Student: The target is a PRC-barrel domain-containing protein from Geodermatophilaceae: MTADFWNFRDFRPVSAGDIDLSGFEVMGRDGSIGVVDKATNKVSASYLVVDTGDWRPHHQVILPAFTVERMDSEGRVVFVDRTRKEIEDAPDVTRAEMRAARFKDRLSGYYHGLYDTGL

The starting minibinder is: SDEEERELRILRQLGLVYLRRFYKKKGVMDPETYQRLTARAKEATIEQLQELIEILRRGARVKAGSPEAREVLREVIEVLDAV

Tutor: Every structure and every effect on binding here is computed, not measured.

Student: In the binder's first helix, Ile10 rests against target Glu69, Arg70 and Phe79, and Leu14 against target Asp72 and Phe79. Does binding rise after I10Y/L14I?

Tutor: No, it is predicted to fall, so the starting design remains the baseline. No reliable bound arrangement emerges. A bulky ring at 10 or altered branching at 14 may spoil the fit around Phe79, but the two swaps cannot be judged separately.

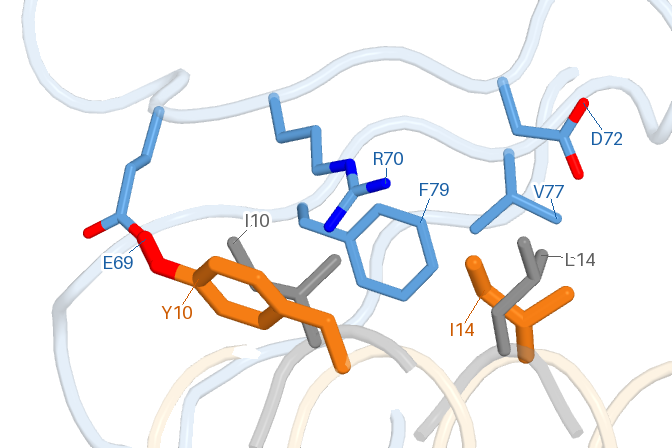
I10Y/L14I near target Glu69, Arg70, Asp72, Val77 and Phe79, with old side chains gray, new ones orange and target residues blue. These views use one predicted model apiece and draw its polar contacts as dashes; some don't hold up in repeat predictions, and the text doesn't count them.

Student: Binder Val62, in a loop, and Leu80, in the fourth helix, have no lasting contact with the target. Is the binder improved by V62A/L80A?

Tutor: It appears so: predicted binding improves, and this candidate becomes the baseline. Neither alanine engages the target, so the contacts do not explain the gain, and either swap could be responsible.

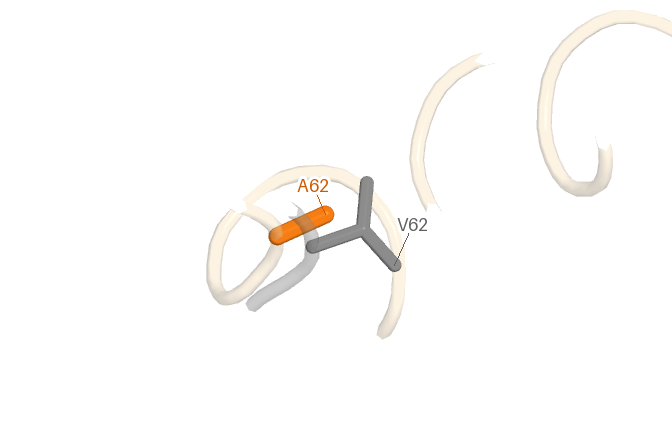
The V62A swap, with no target residue close enough to draw.

Student: Arg61, in the binder's third helix, forms a salt bridge with target Glu74. Does the R61Y candidate hold on more tightly?

Tutor: Seemingly not; its modelled grip loosens greatly, and its position on the target becomes uncertain. Neutral tyrosine cannot replace arginine's charge pairing with Glu74, which is the likely cost.

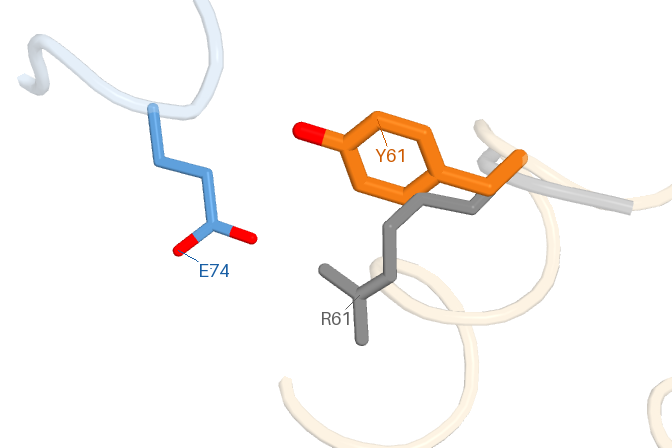
R61Y laid onto the baseline's pose, beside target Glu74.

Student: Lys42, in the binder's second helix, has no regular partner on the target. Does the K42F candidate bind more tightly or more loosely than the baseline?

Tutor: Much more tightly, by prediction, so K42F joins V62A/L80A in the baseline. Phe42 has no regular partner there either. An aromatic ring might help the binder's own helices pack, but that is a guess the interface contacts cannot confirm.

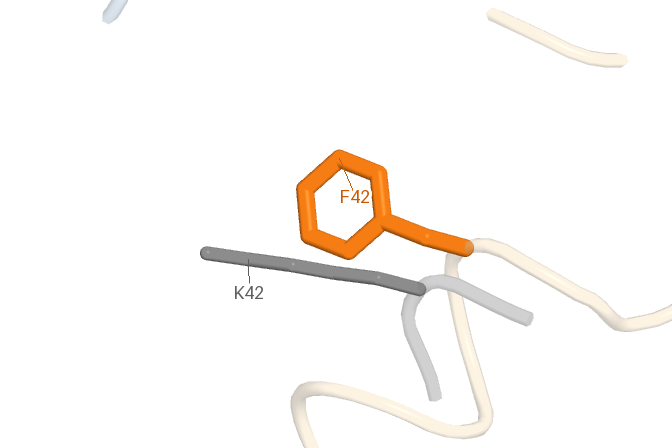
The K42F swap, with no target residue near enough to show.

Student: Glu54, in the binder's third helix, also makes no consistent target contact. Could E54A boost affinity?

Tutor: No, predicted binding stays about level, and the baseline keeps Glu54. Alanine adds no contact, which suggests that the interface depends little on this side chain.

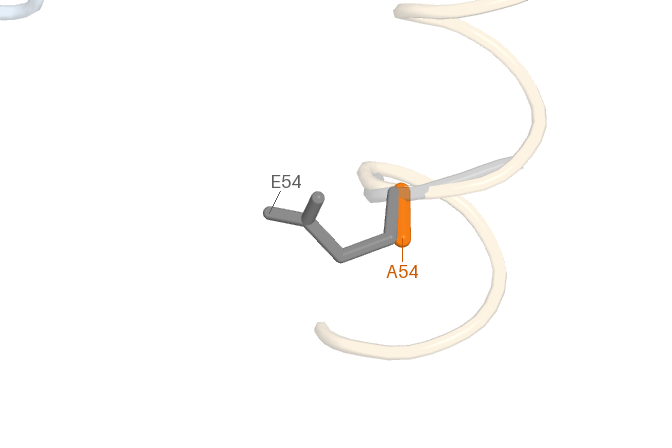
The E54A swap, with no target residue within drawing range.

Student: Binder Leu14 touches target Asp72 and Phe79, while Arg20, further along the first helix, pairs with target Glu25. Should I prioritize L14Y/R20Y when choosing binders to make?

Tutor: No, deprioritize it; computed binding falls sharply, with no trustworthy docked arrangement. Tyrosine may crowd the space at 14, and it removes the positive charge at 20. Either or both could account for the loss.

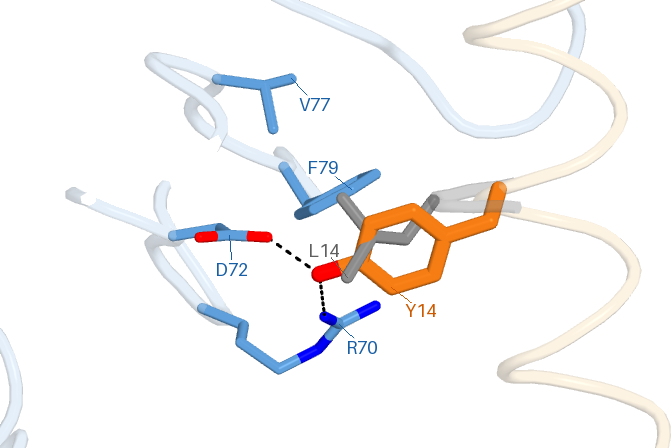
The L14Y swap among target Arg70, Asp72, Val77 and Phe79.

Student: Arg6, early in the binder's first helix, forms a salt bridge with target Glu69 and hydrogen-bonds to its backbone, but lies near the positive target residues Arg9 and Arg70. Does binding rise after R6Y?

Tutor: No, it falls in the prediction. Tyr6 leans on Glu69 without either polar link, and binder Tyr18 loses a hydrogen bond to target Asp72. Relieving the repulsion apparently does not repay those losses.

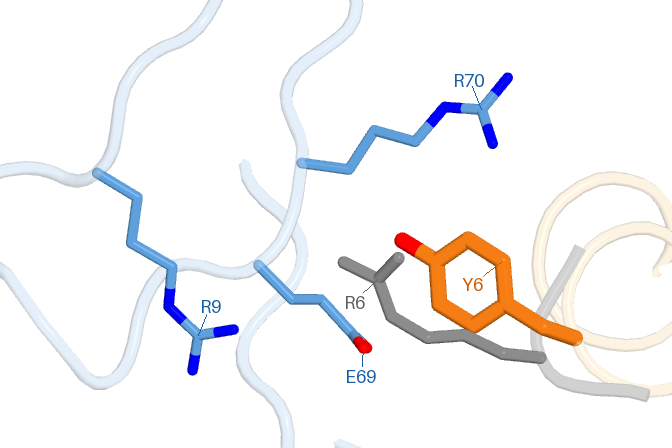
R6Y beside target Arg9, Glu69 and Arg70.

Student: So binder Arg6 still pairs with target Glu69, close to those two arginines. Is the binder improved by reversing its charge with R6E?

Tutor: It appears not; modelled binding worsens greatly. Glu6 gains a salt bridge with target Arg29 but sits near the negative Glu69, and binder Ile10 loses contact with target Phe79. Both swaps at 6 suggest that complementing Glu69 matters more than accommodating the nearby arginines.

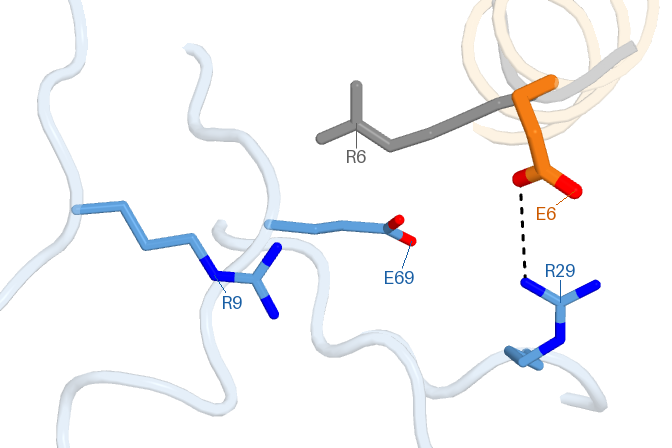
R6E with target Arg9, Arg29 and Glu69.

Student: Binder Leu14 lies against target Asp72 and Phe79. Does the L14A candidate hold on more tightly?

Tutor: Seemingly not; its predicted grip is far looser, and it cannot be placed with confidence. Alanine is probably too short to cover Phe79 as leucine does. Because this swap comes alone, it points to Leu14 itself as important.

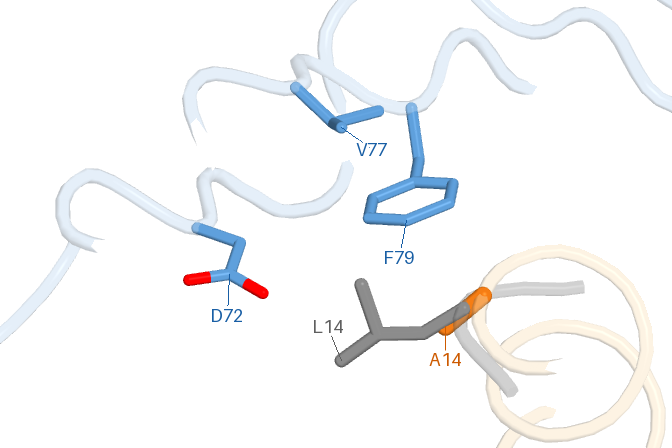
L14A facing target Asp72, Val77 and Phe79.

Student: Binder Ile10 contacts target Glu69, Arg70 and Phe79. Arg21, on the same helix, pairs with target Glu25 and hydrogen-bonds to the backbone of target Gly75. Does I10Y/R21Y bind more tightly or more loosely than the baseline?

Tutor: Far more loosely, as computed, and no convincing complex emerges. Losing the charge at 21 and enlarging the side chain at 10 are both plausible causes, and this candidate does not separate them.

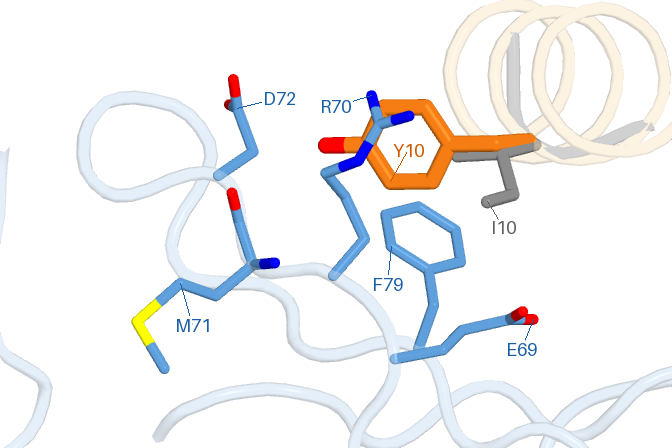
I10Y laid onto the baseline's pose, near target Glu69, Arg70, Met71, Asp72 and Phe79.

Student: Gln13, in the binder's first helix, hydrogen-bonds to the backbone of target Gly28 and Arg29 and touches target Phe79. Could Q13N boost affinity?

Tutor: No, binding is expected to stay about level, so Gln13 remains. Asn13 keeps those interactions and also meets target Met27. The shorter amide seems to do much the same job.

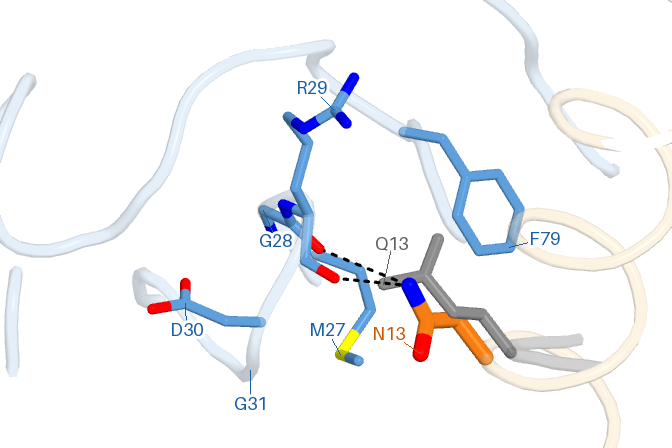
Q13N beside target Met27, Gly28, Arg29 and Phe79.

Student: Binder Arg20 has its salt bridge with target Glu25. Should I prioritize R20E?

Tutor: No, deprioritize it; predicted binding falls. Glu20 keeps no stable contact with the target, probably because a negative side chain is repelled by the glutamate that attracts arginine.

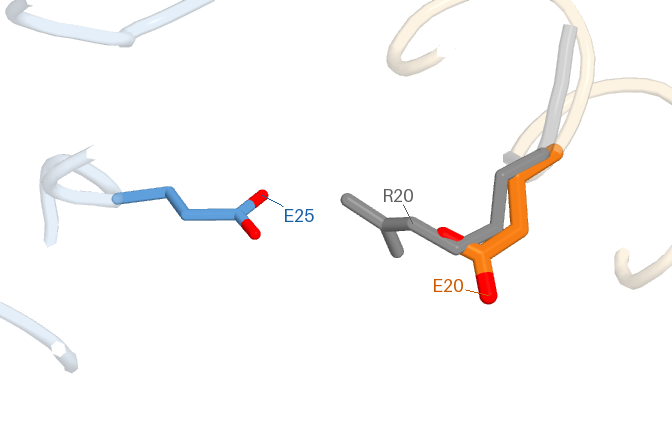
R20E with target Glu25.

Student: Binder Ile10 sits against target Glu69, Arg70 and Phe79. Arg57, in the binder's third helix, forms a salt bridge with target Asp72 and rests on target Glu74. Does binding rise after I10Y/R57N?

Tutor: No, it falls steeply in the prediction. Tyr10 touches Arg70 and Phe79 and hydrogen-bonds to Asp72, while Asn57 hydrogen-bonds to Glu74. However, the Asp72 salt bridge is gone, and binder Arg6 loses both links to Glu69, along with its proximity to target Arg9. The new hydrogen bonds seem a poor trade for charge pairs, though neither swap can be blamed alone.

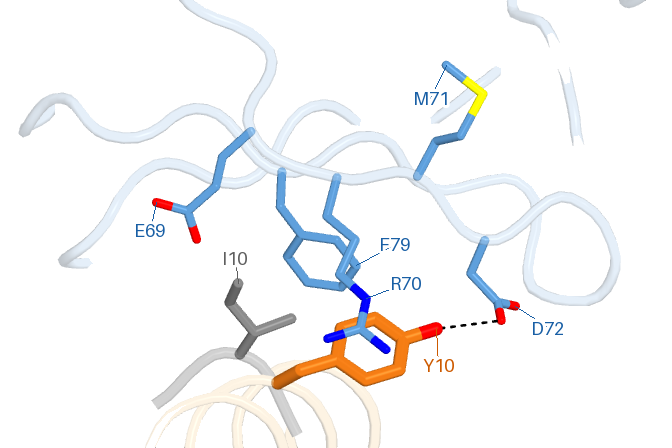
The I10Y swap among target Glu69, Arg70, Met71, Asp72 and Phe79.

Student: Tyr18, in the binder's first helix, lies against target Gly75 and hydrogen-bonds to its backbone and to target Asp72. Is the binder improved by Y18R?

Tutor: It appears not; computed binding worsens greatly, leaving no dependable bound structure. Although arginine's charge might seem to suit this acidic patch, its flexible chain probably cannot reproduce the fit of tyrosine's flat ring and hydroxyl.

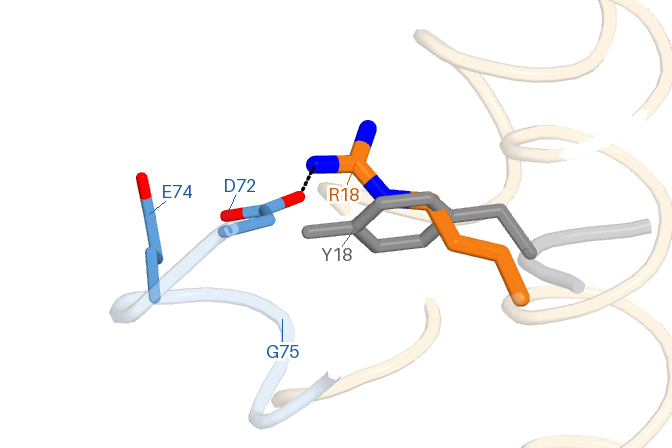
Y18R near target Asp72, Glu74 and Gly75.

Student: Binder Gln13 still bonds to the target backbone at Gly28 and Arg29 and touches Phe79. Does the Q13L candidate hold on more tightly?

Tutor: Seemingly yes; its predicted grip tightens, and Q13L enters the baseline. Leu13 gives up the hydrogen bonds and nestles against target Arg29 and Phe79. Covering the ring and arginine's hydrocarbon stem may be worth more than bonds that water can also supply.

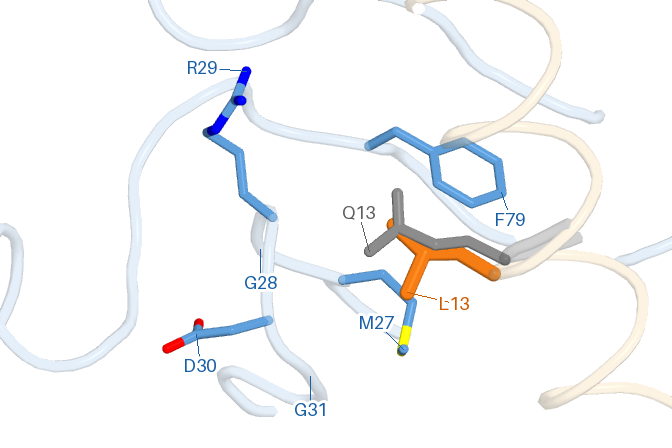
Q13L beside target Met27, Gly28, Arg29 and Phe79.

Student: Binder Ile10 still meets target Glu69, Arg70 and Phe79. Does I10V bind more tightly or more loosely than the baseline?

Tutor: More loosely, by prediction, so isoleucine stays. Val10 touches the same residues, so a lost partner is not the explanation. With one carbon fewer, valine may simply fill the space less well.

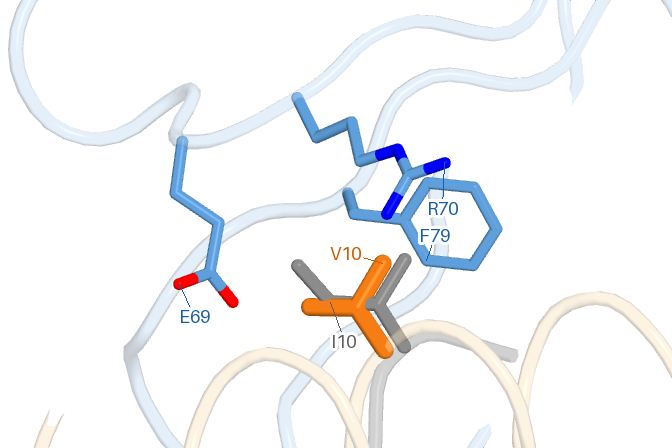
I10V against target Glu69, Arg70 and Phe79.

Student: Which design is best overall?

Tutor: The one carrying Q13L/K42F/V62A/L80A, which is predicted to bind far better than the starting design and has a confidently modelled interface: SDEEERELRILRLLGLVYLRRFYKKKGVMDPETYQRLTARAFEATIEQLQELIEILRRGARAKAGSPEAREVLREVIEVADAV

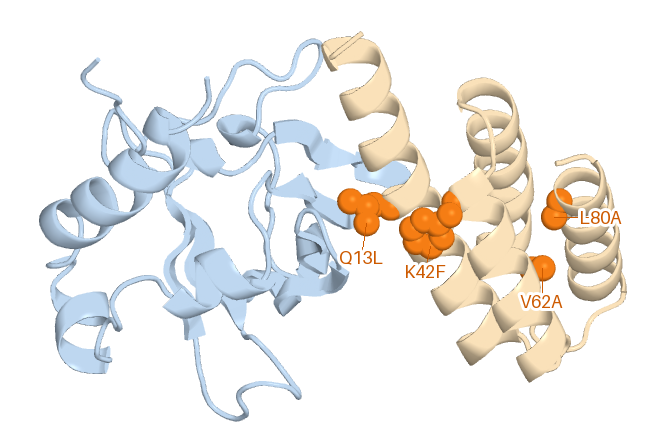
The whole final complex, with the target pale blue, the binder pale orange and side chains that differ from the start as orange spheres.

Student: What does this target want from a binder?

Tutor: The predictions favor a first helix with a nonpolar middle: Ile10, Leu13 and Leu14 around target Phe79, and the untested Val17 against target Met27. They prefer leucine to glutamine at 13, and keep binder Tyr18 against target Gly75.

Around that middle, they favor binder arginines facing target acids: Arg6 and Arg9 at Glu69, Arg20 and Arg21 at Glu25, Arg57 at Asp72 and Glu74, and Arg61 at Glu74. Single swaps support this at 6, 20 and 61. Binder Glu7 supplies the opposite pairing, with target Arg70. Outside the interface, binder Phe42 and the Ala62/Ala80 pair are favored for reasons the contacts leave open.

The predictions argue against shrinking binder Ile10 or Leu14, putting arginine at 18, or removing or reversing the paired positive charges. Tyrosine at 10 or 14 also deserves caution: every candidate carrying it fares worse, though always alongside another swap.